The starting design is a nanobody modelled against a PqqD family chaperone of lasso peptide biosynthesis from Actinomycetes. It sits on the target almost entirely through CDR3, which runs along a strand and rests against neighbouring helices.

Target: MPAQLRPDVTLTPTDDGAVLLDERSGRYYQLNRTALLVLRSLLDGRTAEETAADLSARHPVTADRARADVDRLHETLRTAGLVTGGPGAGGPAGTGAGTAG

Starting nanobody: QVQLVETGGGLVQPGGSLRLSCTASGFTISEYNTYWVRQAPGKGLEWLSGISGGSGATSYARSVKGRFTISRDNAKNTLYLQMNSLQPDDTAVYFCVKALLRGSGYLGLLYWGQGTQVTVSS

Numbering is sequential along each chain, rather than by an antibody scheme. All structures and binding outcomes here are computed, not measured.

Binder G108 and L110 pair their backbones with target N32 and Q30. Binder L100, L101 and L109 cover a patch around target L73 and T76, while binder Y106 reaches toward target H59 and D69. Each design mutates the template, meaning the best design so far.

## Design 1: N33D

Binder N33, in CDR1, has no lasting contact with the target. With N33D, predicted affinity increases greatly, and this design becomes the template. The aspartate makes no lasting contact either, so direct contacts do not explain the gain.

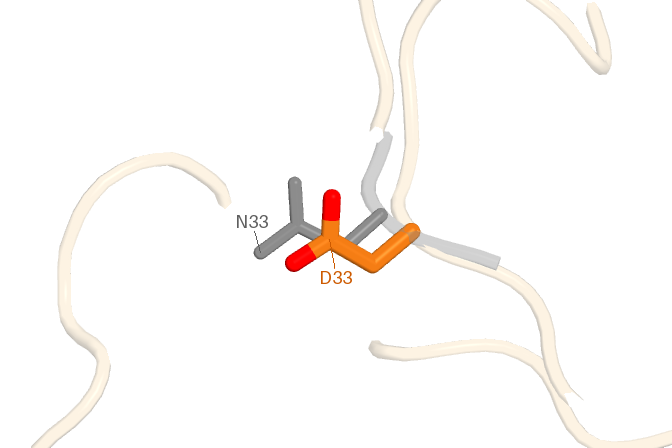
N33D, with no target residue near enough to draw; close-ups show old side chains in gray, new ones in orange and target residues in blue. Dashes in these pictures mark polar contacts in a single prediction; the text follows the consensus of the predictions, so the two can differ.

## Design 2: R102Q and L109I

In CDR3, R102 has a backbone hydrogen bond with target R72, and L109 lies against target L31, L73, T76 and L77. The double mutant is predicted to bind much more weakly. Q102 keeps the bond, but I109 trades target T76 and L77 for Y29, and binder L101 also loses T76. Isoleucine may fit the helix poorly, though neither mutation is tested alone.

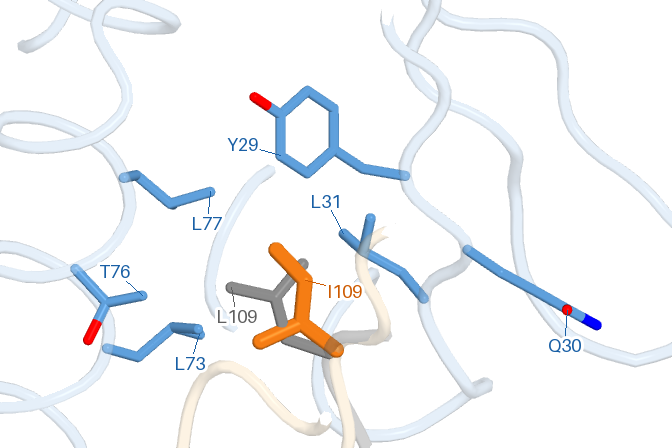
L109I among target Y29, L31, L73, T76 and L77.

## Design 3: G105N and L109F

Binder G105 only grazes target N32, while L109 fills the patch between strand and helix. Predicted binding is sharply reduced. N105 remains marginal, and F109 keeps leucine's partners and adds target Y29. However, binder L101 loses target T76, and binder Q1 and V2 lose target R27, suggesting that the larger ring displaces other parts of the interface.

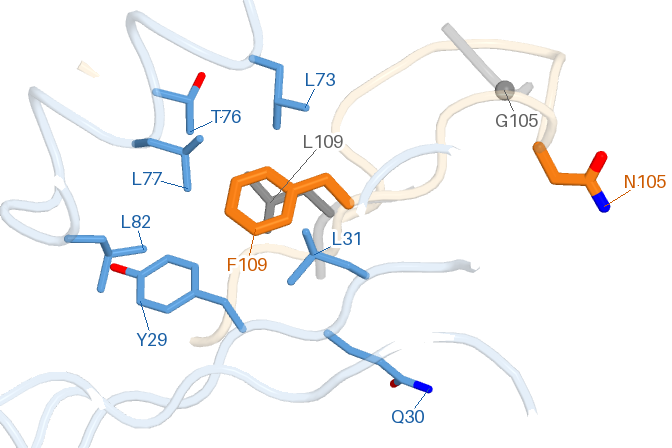
L109F and G105N, with target Y29, L31, L73, T76 and L77.

## Design 4: Y32M and Y106M

Binder Y32, in CDR1, has no stable target contact. Y106 nestles among target T34, L55, H59, V61 and D69, hydrogen bonding to D69 and, through the backbone, to N32. These mutations are expected to hurt badly. No reliable pose emerges, so the loss of tyrosine's polar tip at 106 is only a candidate explanation.

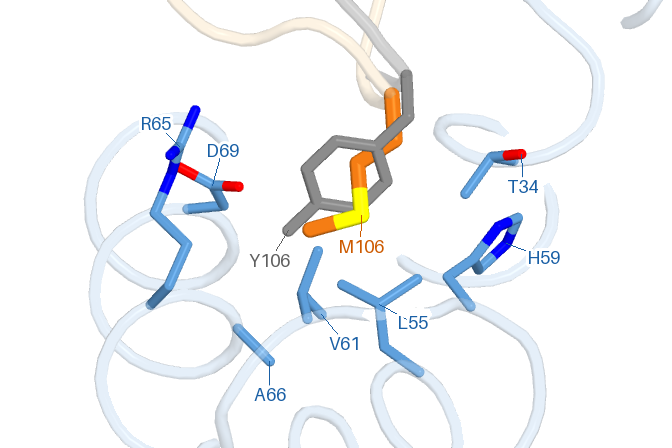
Y106M with target T34, L55, H59, V61 and D69.

## Design 5: G103A and L110I

Binder G103 makes a backbone hydrogen bond to target R65, and L110 both pairs with and leans on target Q30. Predicted affinity decreases steeply. The nanobody cannot be placed with confidence, leaving it unclear which of these modest-looking CDR3 mutations is responsible.

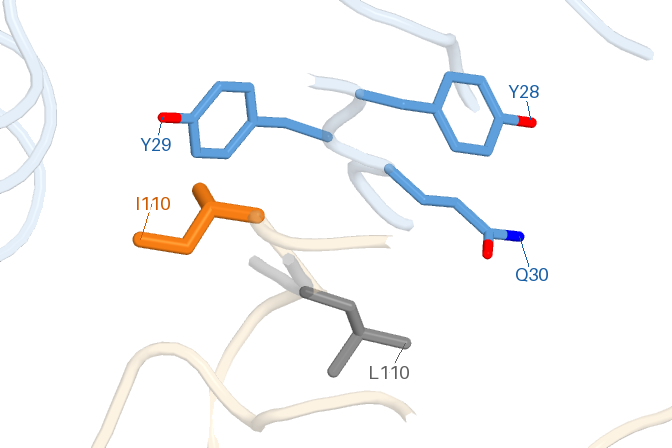
L110I, laid onto the template's pose, beside target Y28, Y29 and Q30.

## Design 6: L100T and Y111W

Binder L100 touches target Y29 and T76, while Y111 rests on target R27 and Y29 and hydrogen bonds to R27. This design is predicted to bind far more weakly, and its pose is uncertain. Shrinking one side chain and enlarging the other may spoil their shared fit around Y29.

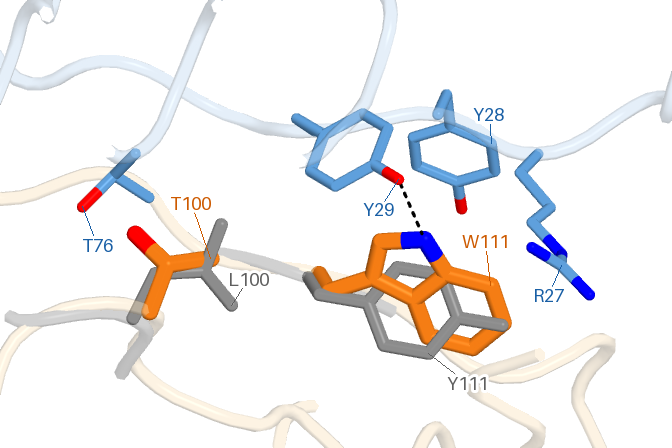
Y111W and L100T with target R27, Y28, Y29 and T76.

## Design 7: Y106L

Here only Y106 changes, the CDR3 residue that meets target L55, H59 and V61 and bonds to D69. Predicted binding is greatly reduced, with no dependable pose. A hydrophobic side chain is apparently not enough, perhaps because this partly polar pocket needs a hydrogen-bonding group.

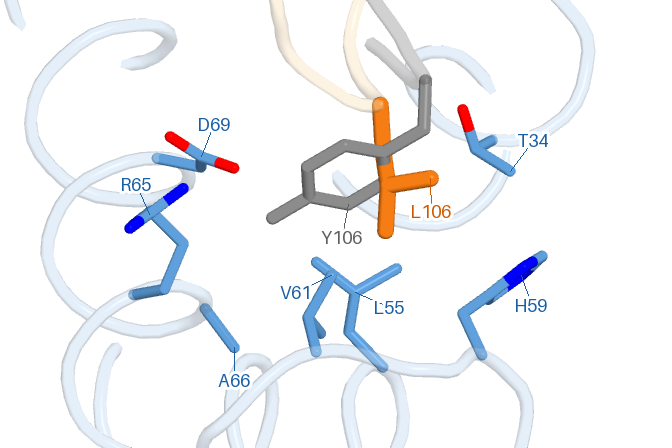
Y106L with target L55, H59, V61 and D69.

## Design 8: T34M and L110Y

Binder T34, in CDR1, makes no persistent target contact, whereas L110 lies along target Q30. Predicted binding is improved, and both mutations join N33D in the template. M34 stays off the interface, and Y110 keeps the backbone pairing and packing with Q30. The ring may cover Q30 better, or methionine may support the fold, but the contacts cannot decide.

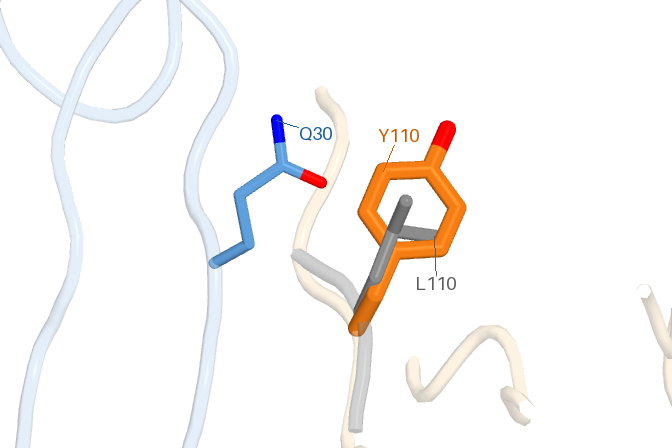
L110Y beside target Q30.

## Design 9: L101F and G103A

Binder L101 sits on target R72, L73 and T76, and G103 bonds to target R65. Together the mutations are expected to hurt considerably. F101 keeps its partners and adds target D69, while A103 touches D69 and gives up the R65 bond. Nonpolar contact with an aspartate is plausibly a poor exchange for a hydrogen bond.

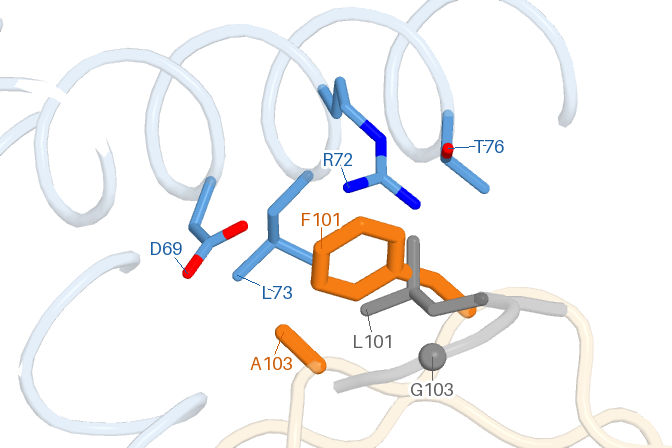
L101F and G103A against target D69, R72, L73 and T76.

## Design 10: Y32W and G108L

Binder Y32 has no regular target partner, and G108 holds target N32 through backbone hydrogen bonds. The design is predicted to bind more tightly and becomes the template. L108 preserves those bonds and adds side-chain packing against N32, while W32 makes no lasting contact. The added packing is the likelier cause, although W32 could contribute indirectly.

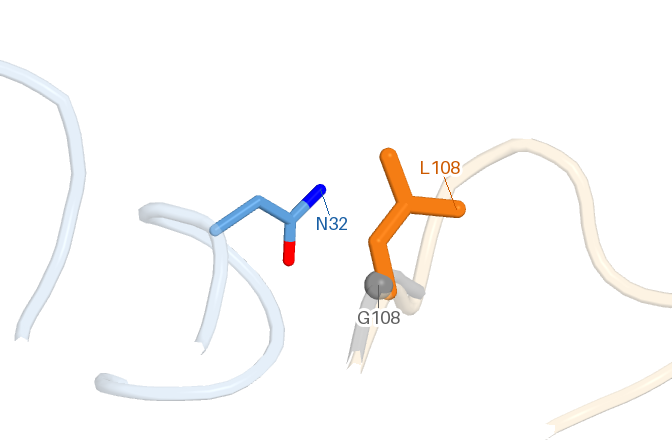
G108L beside target N32.

## Design 11: S104R

In CDR3, S104 just brushes target R65 and D69. Predicted affinity decreases with arginine here. R104 only skims R65, and neighbouring binder G103 loses its bond to that residue. Repulsion between the two arginines may be the cause.

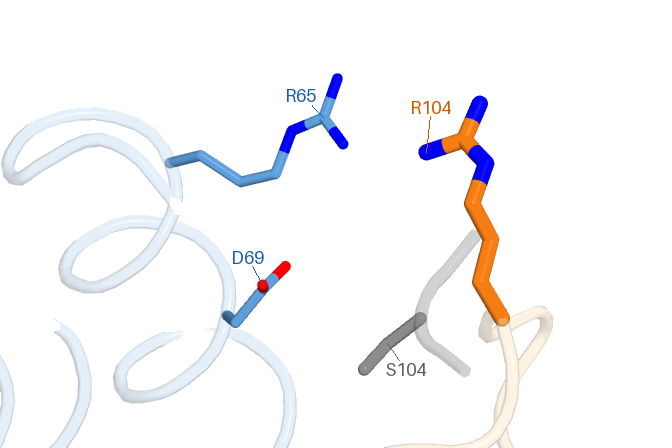
S104R near target R65 and D69.

## Design 12: G103R and S104G

These mutations replace binder G103, which bonds to target R65, and its lightly contacting neighbour S104. The result is predicted to bind more weakly. R103 hardly reaches R65, the bond is gone, and G104 has no stable contact. The loop may need glycine's conformational freedom at 103 to present its backbone.

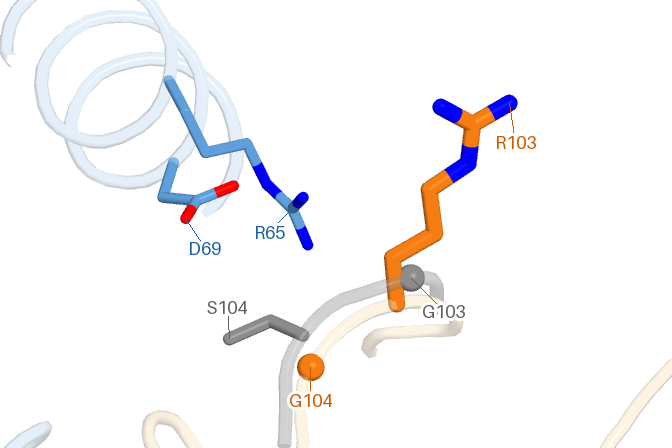
G103R and S104G near target R65 and D69.

## Design 13: L100S

Binder L100 bridges target Y29 and T76. With serine, predicted binding is reduced. S100 loses Y29 and only grazes T76, so it is probably too short and polar to fill the space.

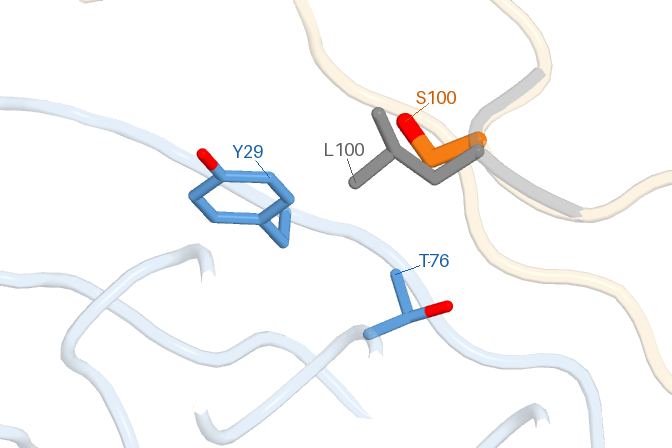
L100S with target Y29 and T76.

## Design 14: L100I

The same leucine, between target Y29 and T76, now becomes its isomer. Predicted affinity decreases sharply. I100 keeps both partners, but binder L101 loses target T76 and binder V2 loses its backbone bond to target R27. Branching next to the backbone may distort the loop, which would fit the large loss in the design carrying threonine and the milder one with serine.

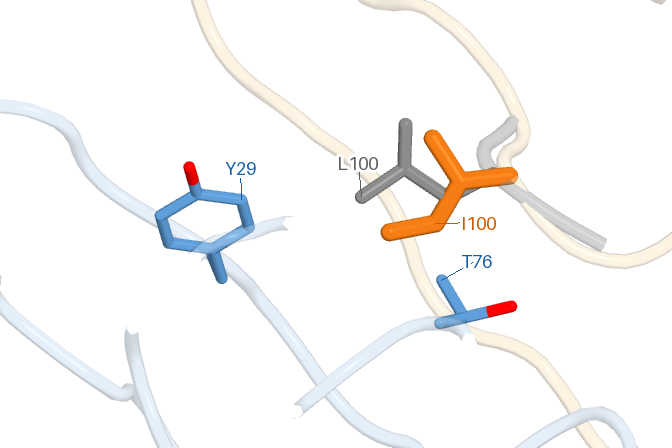
L100I with target Y29 and T76.

## Design 15: Y111R

At the end of CDR3, Y111 hydrogen bonds to target R27 and lies against R27 and Y29. This mutation is expected to hurt severely. R111 still touches both, but the hydrogen bond disappears, as does the one from binder V2. Placing a positive charge beside R27 is the likely problem.

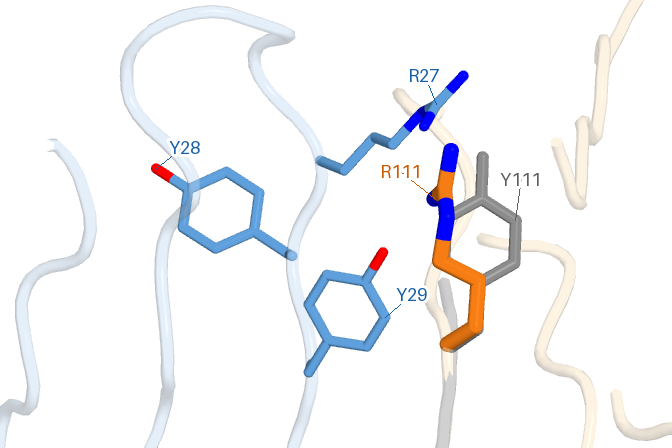
Y111R beside target R27, Y28 and Y29.

## Design 16: Y106Q and Y110T

Binder Y106 contacts target N32, L55, H59, V61 and D69, and Y110 covers target Q30. Predicted binding is essentially unchanged, and the template stays. Q106 loses L55 and D69 but keeps the others and gains a hydrogen bond to H59. T110 retains only the backbone pairing, while binder W112 loses its bond to Q30 and binder L107 gains target L73. Glutamine's polar end may supply what methionine and leucine lack, though the two mutations could also offset each other.

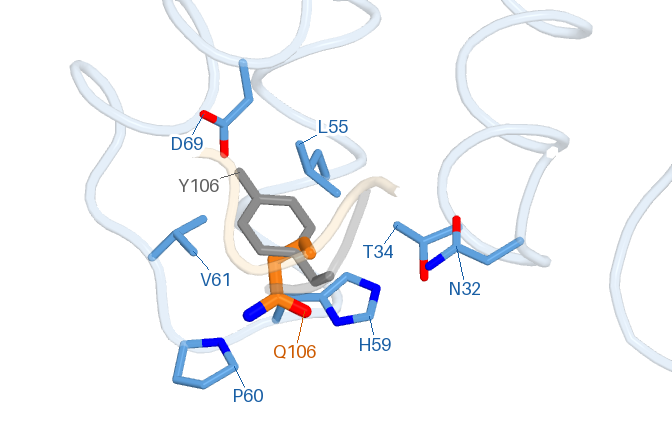
Y106Q with target N32, L55, H59, V61 and D69.

## Design 17: R102D and Y106I

In this template, binder R102 only brushes target R72, while Y106 occupies its pocket by target H59 and D69. The pair is predicted to bind far more weakly, and no trustworthy pose is found. That agrees with the other nonpolar replacements at 106, but the charge reversal at 102 may also matter.

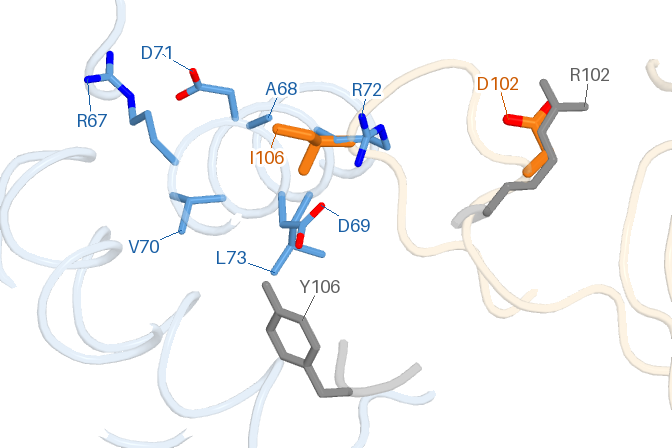
Y106I and R102D, laid onto the template's pose, near target D69, R72 and L73.

## What the target favors

Design 10 ranks best overall. It carries Y32W, N33D, T34M, G108L and L110Y, and is predicted to bind far more tightly than the start, with a confidently modelled interface.

Final nanobody: QVQLVETGGGLVQPGGSLRLSCTASGFTISEWDMYWVRQAPGKGLEWLSGISGGSGATSYARSVKGRFTISRDNAKNTLYLQMNSLQPDDTAVYFCVKALLRGSGYLLLYYWGQGTQVTVSS

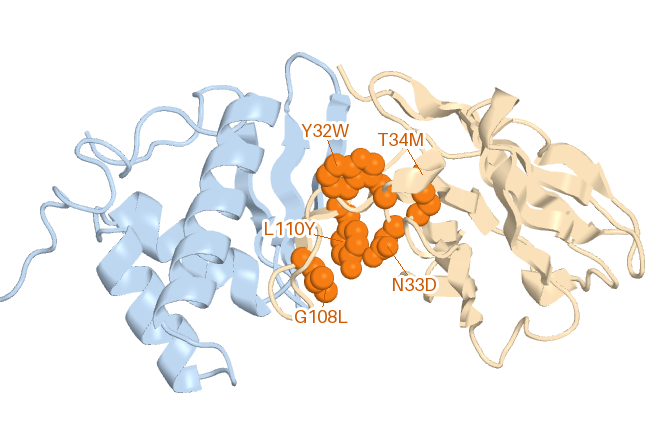
The final complex, with the target in pale blue, the binder in pale orange and side chains that differ from the start as orange spheres.

The predictions favor a binder whose backbone at 108, 110 and 112 pairs with target N32, Q30 and Y28, with leucine, tyrosine and tryptophan, respectively, packing along that strand. They favor leucines at binder 100, 101 and 109 over the patch around target L73 and T76, glycine at 103 facing target R65, and tyrosine at 111 beside target R27. Binder 106 appears to need both packing and a hydrogen-bonding side chain, supplied by tyrosine or possibly glutamine. In CDR1, aspartate at 33 is strongly favored despite making no steady contact.

The predictions argue against arginine near target R27 or R65, nonpolar replacements at binder 106, and small or beta-branched residues at 100. Reshaping the leucines at 101 and 109 also looks unfavorable, although that evidence comes only from paired mutations.